The target is a DUF1579 domain-containing protein from Nocardioides, or possibly a single domain of it. The site spans several strands and their adjoining loops, and mixes aromatic and aliphatic side chains with charged ones.

Target sequence: MVDLTALPPGLYRGTVSGEESGDCQCRIEVRRLTEHALSLDYEAVGLDGLQHVEHTIVTSSALHVTAGEFPDVVTFRMSATGQYVADGAPFPMEIHAGWDGGSLTWAWHWAVPGEDLREKSRATTRPVR

The binder is a 123-residue nanobody (VHH), with this starting sequence: QLQLVESGGGLVQAGGSLRLSCTASGFSTLMGWFRQGPGKEREFVASITVVGGRTYYADSVKGRFTISRDNAKNTLYLQMNSLKSEDTAVYYCAASFFLFFNPRLSENDVLYWGKGTRVTVSS

Computed backbone of the complex, before any changes:
């Protein structure tokens, strides 16, 4: 299981791929908020200049996510199998995050009704410097 | 679960106007309208983001149709002006959760569909 609270603070850059995104550049700014929490501020820009922005408060057990399109915060809780599962959302959503000491991955999984969850986007980023 | 209920369809003469409504119950981040004309594939008409109110239109309706939303009533509108016979279709309200770089609502990512409301434009 990943421990995102161990992420080094700083700027991460990379790309996003997936069904919805096409080729996009992204950056993730990680800041230490407290000894128990980080902020993870994610921005991606498509070829037509359209921006996607997410702001996440990361704790040891949860992600508290808002995005530019969300009317409210959605909380994702770590499951026994290692993905963050949306709590109280109107349809199943997961965030699959990975950190191997050099690459941070951040992937959204969801599906239309009647289908299994599948990866809709994946950001793959590395620290800058 | 989100439910979508459309209203406002009917018979109108070419050059006329209609306003469609769609009342939503529940959470979404992107809403829009699709239409399906006789013998045709369902096609995108317009979409609007729930927060920020950014709008997107199919080329065939730009300048004639206006999408809007009343957040207090959780109601989506489509104002259709300068109607043409080509606009004859069943109009469907659609909603999705859409976080990424194609903010035009893709049919394949629509989570919830309304049952549709019929618009007939007579010449």
């Amino acid at each position: 299981m990943v421990d995102l609270t161990a992420l080094p603070p700083g700027l991460y850059r990379g790309t996003v791929s997936g069904e919805e995104s096409g080729d996009c550049q992204c950056r993730i700014e990680v800041r230490r908020l407290t000894e128990h929490a980080l902020s993870l501020d994610y921005e991606a820009v498509g070829l037509d200049g359209l921006q996607h922005v997410e702001h996440t408060i990361v704790t040891s057990s949860a992600l508290h996510v808002t995005a530019g399109e969300f009317p409210d915060v959605v909380t994702f809780r770590m499951s026994a199998t290692g993905q963050y599962v949306a709590d109280g959302a109107p349809f199943p959503m997961e965030i699959h995050a990975g950190w191997d000491g050099g690459s941070l991955t951040w992937a959204w999984h969801w599906a239309v009704p009647g289908e299994d969850l599948r990866e809709k986007s994946r950001a793959t980023t590395r620290p800058v410097r | 679960q989100l439910q979508l209920v459309e209203s406002g369809g009917g018979l109108v003469q070419a050059g006329g106007s209609l306003r469609l409504s769609c009342t939503a119950s529940g959470f979404s981040t992107l809403m829009g309208w699709f239409r399906q004309g006789p013998g045709k594939e369902r096609e995108f008409v317009a979409s609007i983001t729930v927060v920020g109110g950014r709008t997107y239109y199919a080329d065939s309706v730009k300048g004639r149709f206006t999408i809007s939303r009343d957040n207090a009533k959780n109601t989506l509108y489509l104002q259709m002006n300068s109607l043409k016979s080509e606009d004859t279709a069943v109009y469907y309200c659609a909603a999705s959760f859409f976080l990424f770089f194609n903010p035009r609502l893709s049919e394949n990512d629509v989570l919830y569909w309304g049952k549709g409301t019929r618009v007939t434009v007579s010449s």

All structures and binding outcomes here are computed rather than measured. Numbering runs sequentially along each chain and follows no antibody scheme. Each step modifies the baseline, meaning the best design so far, and is compared with it. Substituted residues always belong to the binder.

Step 1 puts valine in place of Thr49, methionine in place of Phe98 and glutamate in place of Asp109. On the target, Thr49 grazes Glu69, Phe98 rests against Glu20, and Asp109 forms a salt bridge with Lys120 while lying near Glu19. The predicted affinity class is unaltered, and the baseline stays. Val49 has no steady partner, Met98 only brushes target Glu69, and Glu109 trades the salt bridge for packing against target Glu20 and Trp110. Neither the ring at 98 nor that bridge appears essential here.

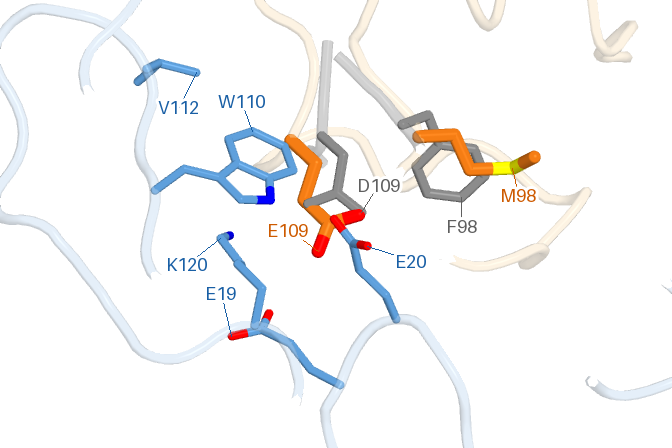
Glutamate in place of Asp109 and methionine in place of Phe98, with old side chains gray, new ones orange, and target Glu19, Glu20, Trp110 and Lys120 blue. Dashes in these pictures mark polar contacts in a single prediction; the text counts only contacts that most of the models share.

Step 2 puts valine in place of Leu111, which lies on target Phe91, Trp110 and Val112. Versus the baseline, the variant is predicted to bind about equally well, and it is not kept. Val111 meets target Pro113 instead, suggesting that a smaller nonpolar group can find an alternative contact.

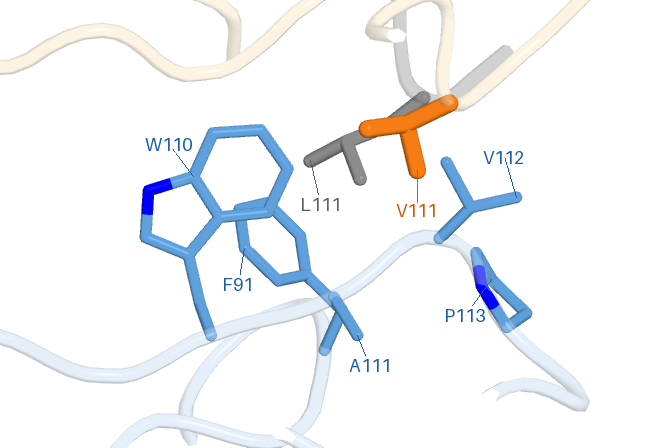
Valine in place of Leu111, with target Phe91, Trp110, Val112 and Pro113.

Step 3 tests methionine in place of Asp109, the partner of target Lys120. Predicted binding after this substitution is essentially unchanged, so aspartate remains. Met109 lies against target Glu20 and Trp110. This packing, with relief from the like charge of target Glu19, may offset the lost salt bridge.

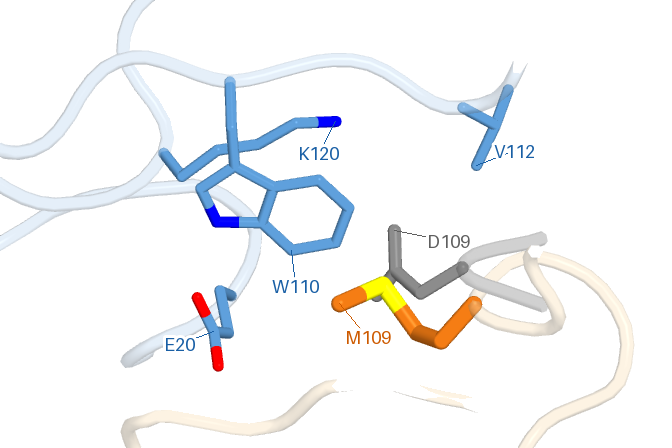
Methionine in place of Asp109, with target Glu20, Trp110 and Lys120.

Step 4 puts glutamate in place of Leu111, over target Phe91, Trp110 and Val112. The variant is predicted to bind less strongly than the baseline and is dropped. No reliable bound arrangement emerges. Since valine is tolerated, the likely problem is the cost of stripping water from a carboxylate against a nonpolar patch.

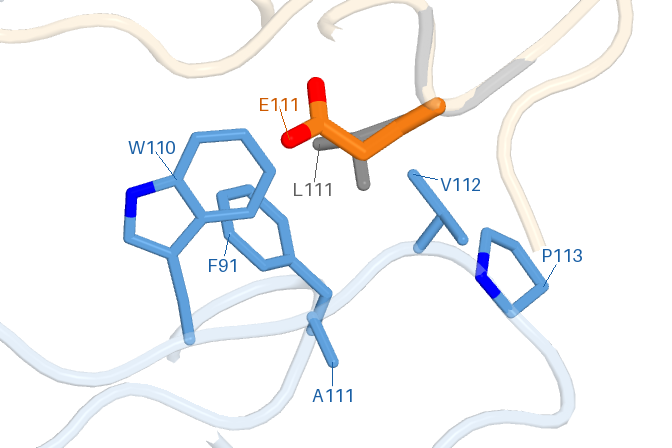
Glutamate in place of Leu111, overlaid on the baseline pose, with target Phe91, Trp110 and Val112.

Step 5 combines arginine in place of Thr29 with isoleucine in place of Phe101. Thr29 contacts target Glu69 and Phe70, while Phe101 skims target Glu20, Ser21, Asp48, Leu50 and His52. The variant's computed binding parallels that of the baseline, which stands. The binder shifts: Arg29 hydrogen-bonds to the backbone of target Gly68, and Ile101 reaches target Val16 to Gly18 and Ser121, adding a backbone hydrogen bond with target Ser21. Binder Leu99 loses its hydrogen bond to target His52, so gains and losses may cancel.

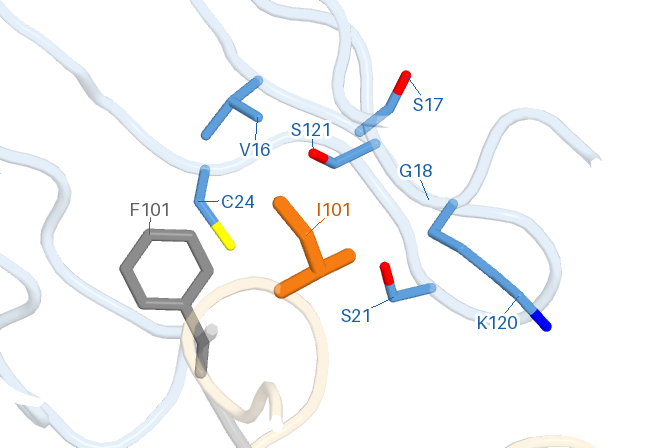
Isoleucine in place of Phe101, with target Val16, Ser17, Gly18, Ser21 and Ser121.

Step 6 puts aspartate in place of Ser96, isoleucine in place of Leu99 and methionine in place of Asn108. Ser96 and Asn108 lightly touch target Trp110 and Val112, respectively. Leu99 sits among target His52, Phe70 and Trp108, with a backbone hydrogen bond to the histidine. Should the binder carry all three, its affinity is expected to fall, and none is kept. The complex cannot be modelled with confidence, so contacts do not identify the cause.

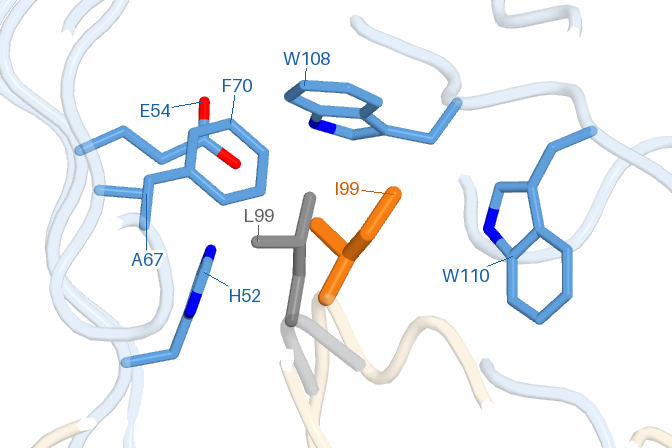
Isoleucine in place of Leu99, with target His52, Phe70 and Trp108.

Step 7 isolates isoleucine in place of Leu99, amid target His52, Phe70 and Trp108. The predicted affinity class is unaltered, and leucine stays. Ile99 keeps those partners and adds a backbone hydrogen bond with target Glu20. The loss in step 6 therefore probably arises at 96 or 108, or from the combination.

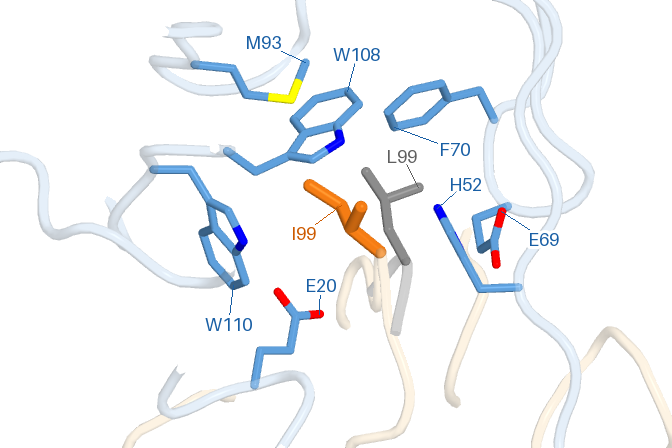
Isoleucine in place of Leu99, with target Glu20, His52, Phe70 and Trp108.

Step 8 puts leucine in place of Asn108, which grazes target Val112. Versus the baseline, the variant is modelled as binding equally well and is not adopted. Leu108 remains just as peripheral. Tolerance of a nonpolar group here casts suspicion on Asp96 in step 6, although that substitution is not tested alone.

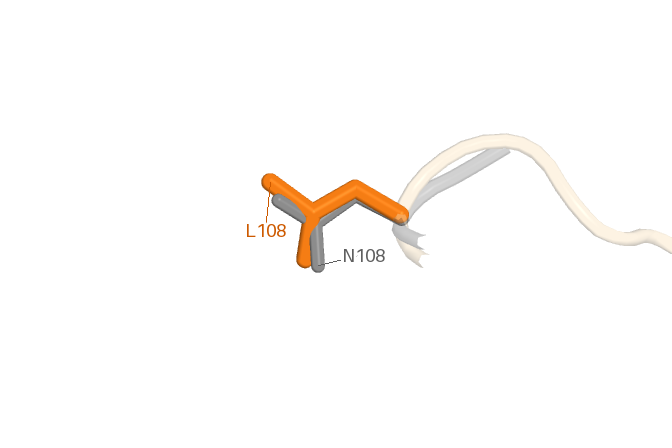
Leucine in place of Asn108, with the previous binder overlaid on the new pose.

Step 9 puts arginine in place of Thr29 and asparagine in place of both Phe100 and Leu111. On the target, Thr29 meets Glu69 and Phe70; Phe100 meets Glu20, Ser21, His52 and Ser121; and Leu111 covers the patch around Trp110. Predicted binding after these substitutions is reduced, and the baseline holds. There is no dependable pose to inspect. Arg29 is tolerated in step 5, so exchanging large hydrophobic side chains for small amides is the likelier cause.

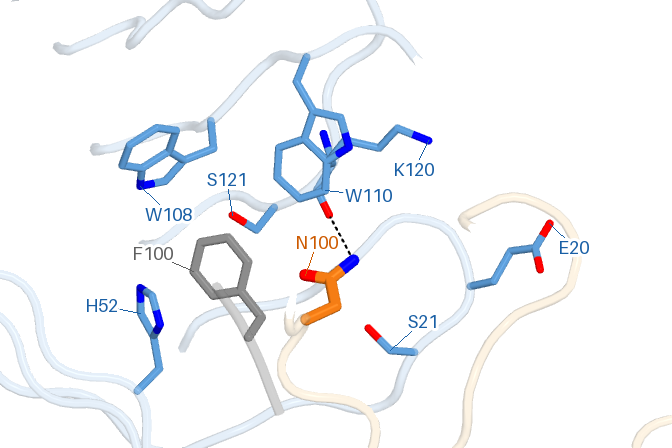
Asparagine in place of Phe100, with target Glu20, Ser21, His52 and Ser121.

Step 10 puts asparagine in place of Val51, glycine in place of Ser96 and proline in place of Phe98. The original residues touch target Glu69, Trp110 (faintly) and Glu20, respectively. The variant is predicted to bind less strongly than the baseline and is set aside. Its placement on the target is uncertain. Flexible glycine and rigid proline could distort the binder's main binding loop, but their effects cannot be separated from that of Asn51.

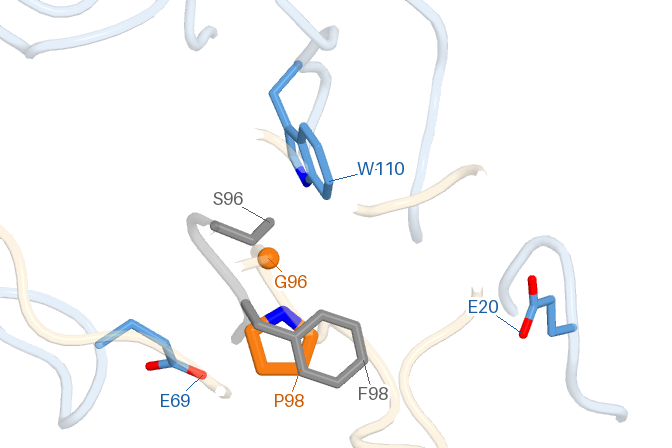
Proline in place of Phe98 and glycine in place of Ser96, with target Glu20, Glu69 and Trp110.

Step 11 tests leucine in place of Phe100, which lies against target Glu20, Ser21, His52 and Ser121. The variant's predicted binding parallels the baseline's, and phenylalanine remains. Leu100 contacts target Val16 instead, while binder Leu99 loses touch with target Phe70. Hydrophobic bulk without a ring seems sufficient in this background.

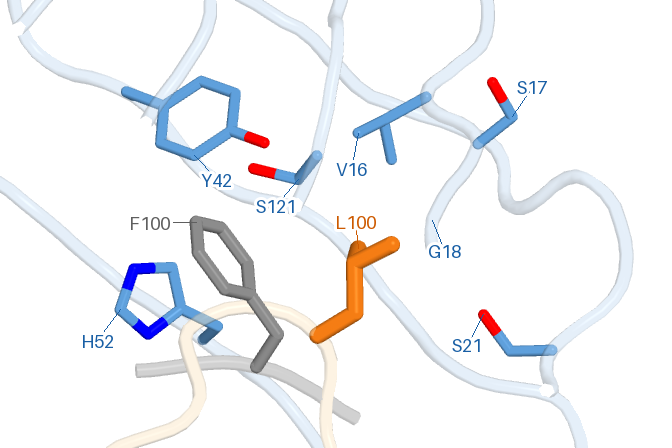
Leucine in place of Phe100, with target Val16, Ser21, His52 and Ser121.

Step 12 puts threonine in place of Arg54, which forms a salt bridge with target Glu69. Should the binder carry this substitution, its affinity is expected to rise, and the variant becomes the baseline. Thr54 makes no lasting contact with the target, so the contacts do not explain the gain. A modelled salt bridge need not be a net benefit.

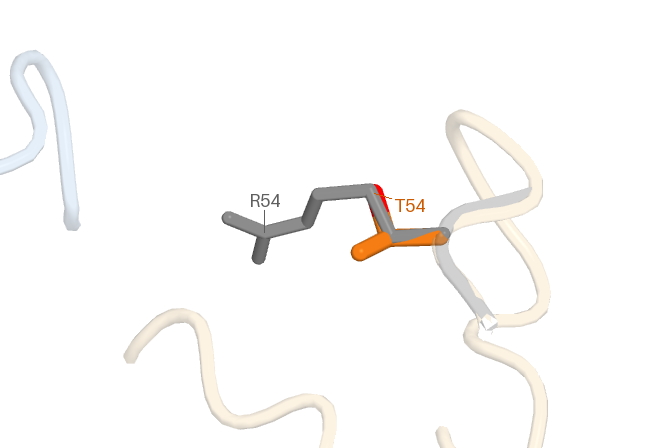
Threonine in place of Arg54, with the previous binder overlaid on the new pose.

Step 13 puts arginine back in place of Thr54, with aspartate in place of Phe98 and arginine in place of Asn108. Of the outgoing residues, only Phe98 has a steady partner, target Glu20. The predicted affinity class is improved, and all three are carried forward. Arg108 forms a salt bridge with target Glu19 and lies along target Arg118 despite their like charge, while binder Asp109 gains a bridge to that same arginine. Arg54 now hydrogen-bonds to the backbone of target Asp48. The added charge pairing plausibly outweighs having Asp98 beside the acidic target Glu20, though no single substitution can be credited.

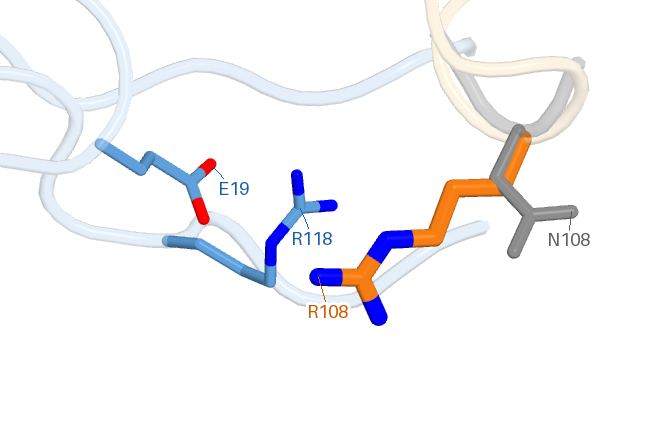
Arginine in place of Asn108, with target Glu19 and Arg118 and the previous binder overlaid on the new pose.

Step 14 puts aspartate in place of Phe101, which now rests on target Gln51 and Glu69. Versus the baseline, the variant is predicted to bind about as well, and it is not kept. Asp101 merely brushes target Gln51, implying that the ring contributes little overall.

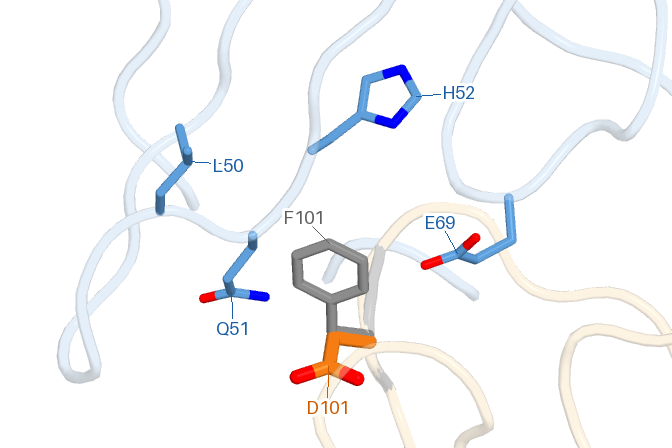
Aspartate in place of Phe101, with target Leu50, Gln51, His52 and Glu69.

Step 15 pairs serine in place of Thr29 with glycine in place of Phe101. Both outgoing residues contact target Glu69, and Phe101 also meets target Gln51. Predicted binding after these substitutions is improved, giving a new baseline. Ser29 keeps its contact, and Gly101 hardly reaches the target. Binder Phe100 gains a backbone-to-backbone hydrogen bond with target Gln51 but leaves target Ala44, while binder Asn102 and Arg54 settle on target Leu50 and Gly49, respectively. Glycine may let the loop lie closer to the target strand, although serine could also contribute.

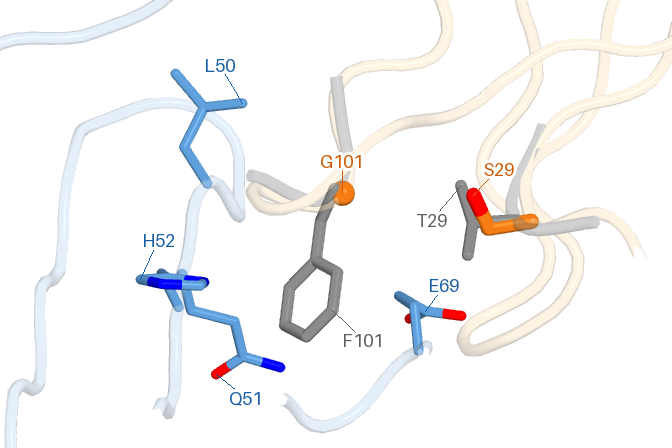
Glycine in place of Phe101 and serine in place of Thr29, with target Leu50, Gln51, His52 and Glu69.

Step 16 puts isoleucine in place of each of Asp98, Phe100 and Asp109. Asp98 lies near target Glu20. Phe100 contacts target Val16, Glu20, Cys24, His52 and Ser121, besides its bond to Gln51, and Asp109 touches target Trp110 and pairs with Arg118 and Lys120. The variant is predicted to bind far less strongly than the baseline and is dropped. Ile98 makes only glancing contact, Ile100 meets target Val16, Ala44 and His52 without the backbone bond, and Ile109 touches only target Val112. Losing the ring's fit and the salt bridges together probably accounts for the fall.

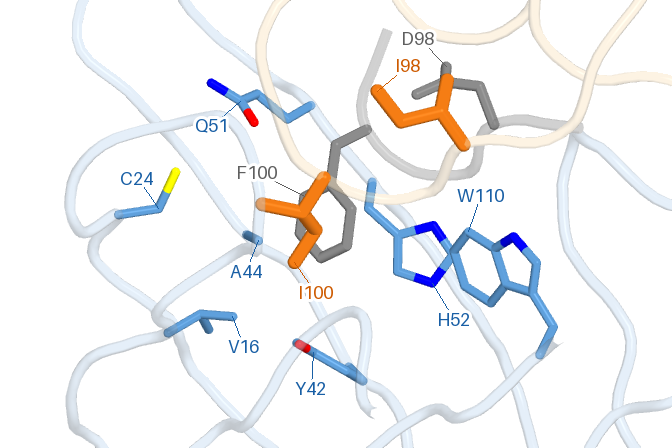
Isoleucine in place of Phe100 and Asp98, with target Val16, Cys24, Ala44, Gln51 and His52.

Step 17 puts lysine in place of Ser96, asparagine in place of Phe100 and glutamine in place of Asp109. Ser96 grazes target Trp110, Phe100 sits between target Val16 and His52, and Asp109 pairs with target Arg118 and Lys120. The variant's computed binding greatly underperforms the baseline, which is retained. Lys96 forms a salt bridge with target Glu20 and Gln109 hydrogen-bonds to it, but Asn100 contacts only target Ser21. The new polar contacts apparently cannot replace the packing, backbone bond and salt bridges given up at 100 and 109.

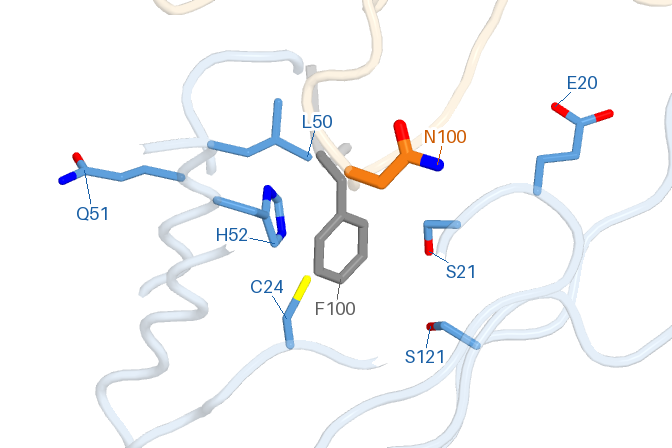
Asparagine in place of Phe100, with target Glu20, Ser21, Gln51 and His52.

Step 18 tests tyrosine in place of Phe27, which leans on target Glu69 and Pro71. Should the binder carry it, affinity is expected to hold steady, so phenylalanine stays. Tyr27 preserves this packing and hydrogen-bonds to the backbone of target Glu69, perhaps merely replacing a bond to water.

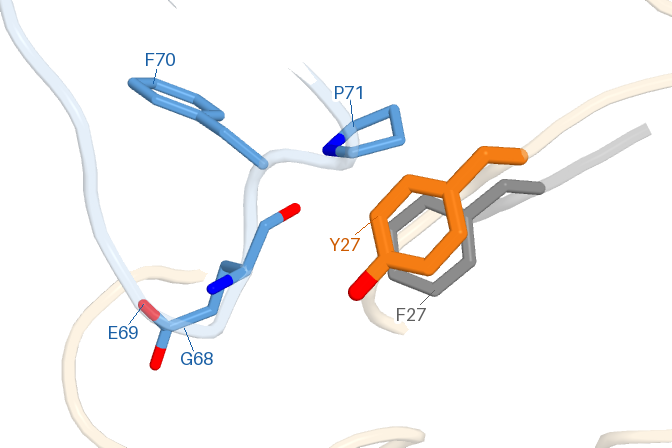
Tyrosine in place of Phe27, with target Gly68, Glu69, Phe70 and Pro71.

The best design overall is that of step 15, which has a confidently modelled interface and is predicted to bind far better than the start. It carries serine in place of Thr29, aspartate in place of Phe98, glycine in place of Phe101 and arginine in place of Asn108, with position 54 restored to arginine.

Final sequence: QLQLVESGGGLVQAGGSLRLSCTASGFSSLMGWFRQGPGKEREFVASITVVGGRTYYADSVKGRFTISRDNAKNTLYLQMNSLKSEDTAVYYCAASFDLFGNPRLSERDVLYWGKGTRVTVSS

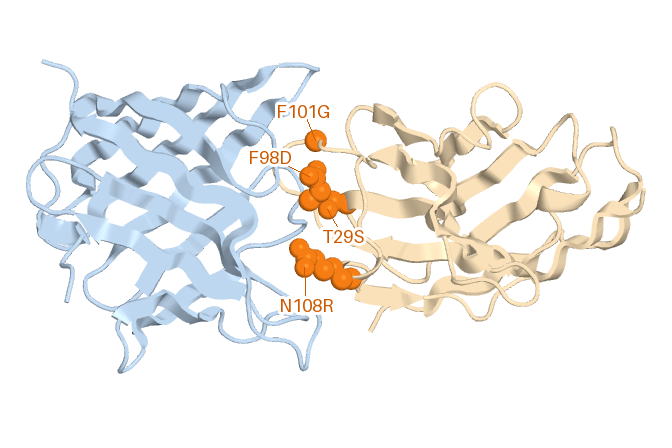
The whole final complex, with the target pale blue, the binder pale orange and side chains that differ from the start as orange spheres.

The predictions favor a binder with a hydrophobic center and complementary charges beside it. Binder Phe97, which is never varied, lies on target Phe70, Phe91, Met93 and Trp110. Position 99 suits leucine or isoleucine against target His52, Phe70 and Trp108, and position 111 suits leucine or valine. Position 100 favors phenylalanine, although leucine is tolerated in the starting background. Among the charged residues, binder Arg108 and Asp109 face target Glu19, Arg118 and Lys120; the aspartate is replaceable before this network forms but may matter more within it. Glycine at 101 is favored together with serine at 29, position 98 needs no ring, and position 27 accepts phenylalanine or tyrosine.

The predictions disfavor an acidic side chain at 111. On the less direct evidence of combined substitutions, they also disfavor asparagine at 100, replacing Phe100 and Asp109 together, proline at 98, and aspartate, glycine or lysine in place of Ser96. An added hydrogen bond or salt bridge does not by itself improve predicted binding, and such contacts appear useful only while the hydrophobic center stays intact.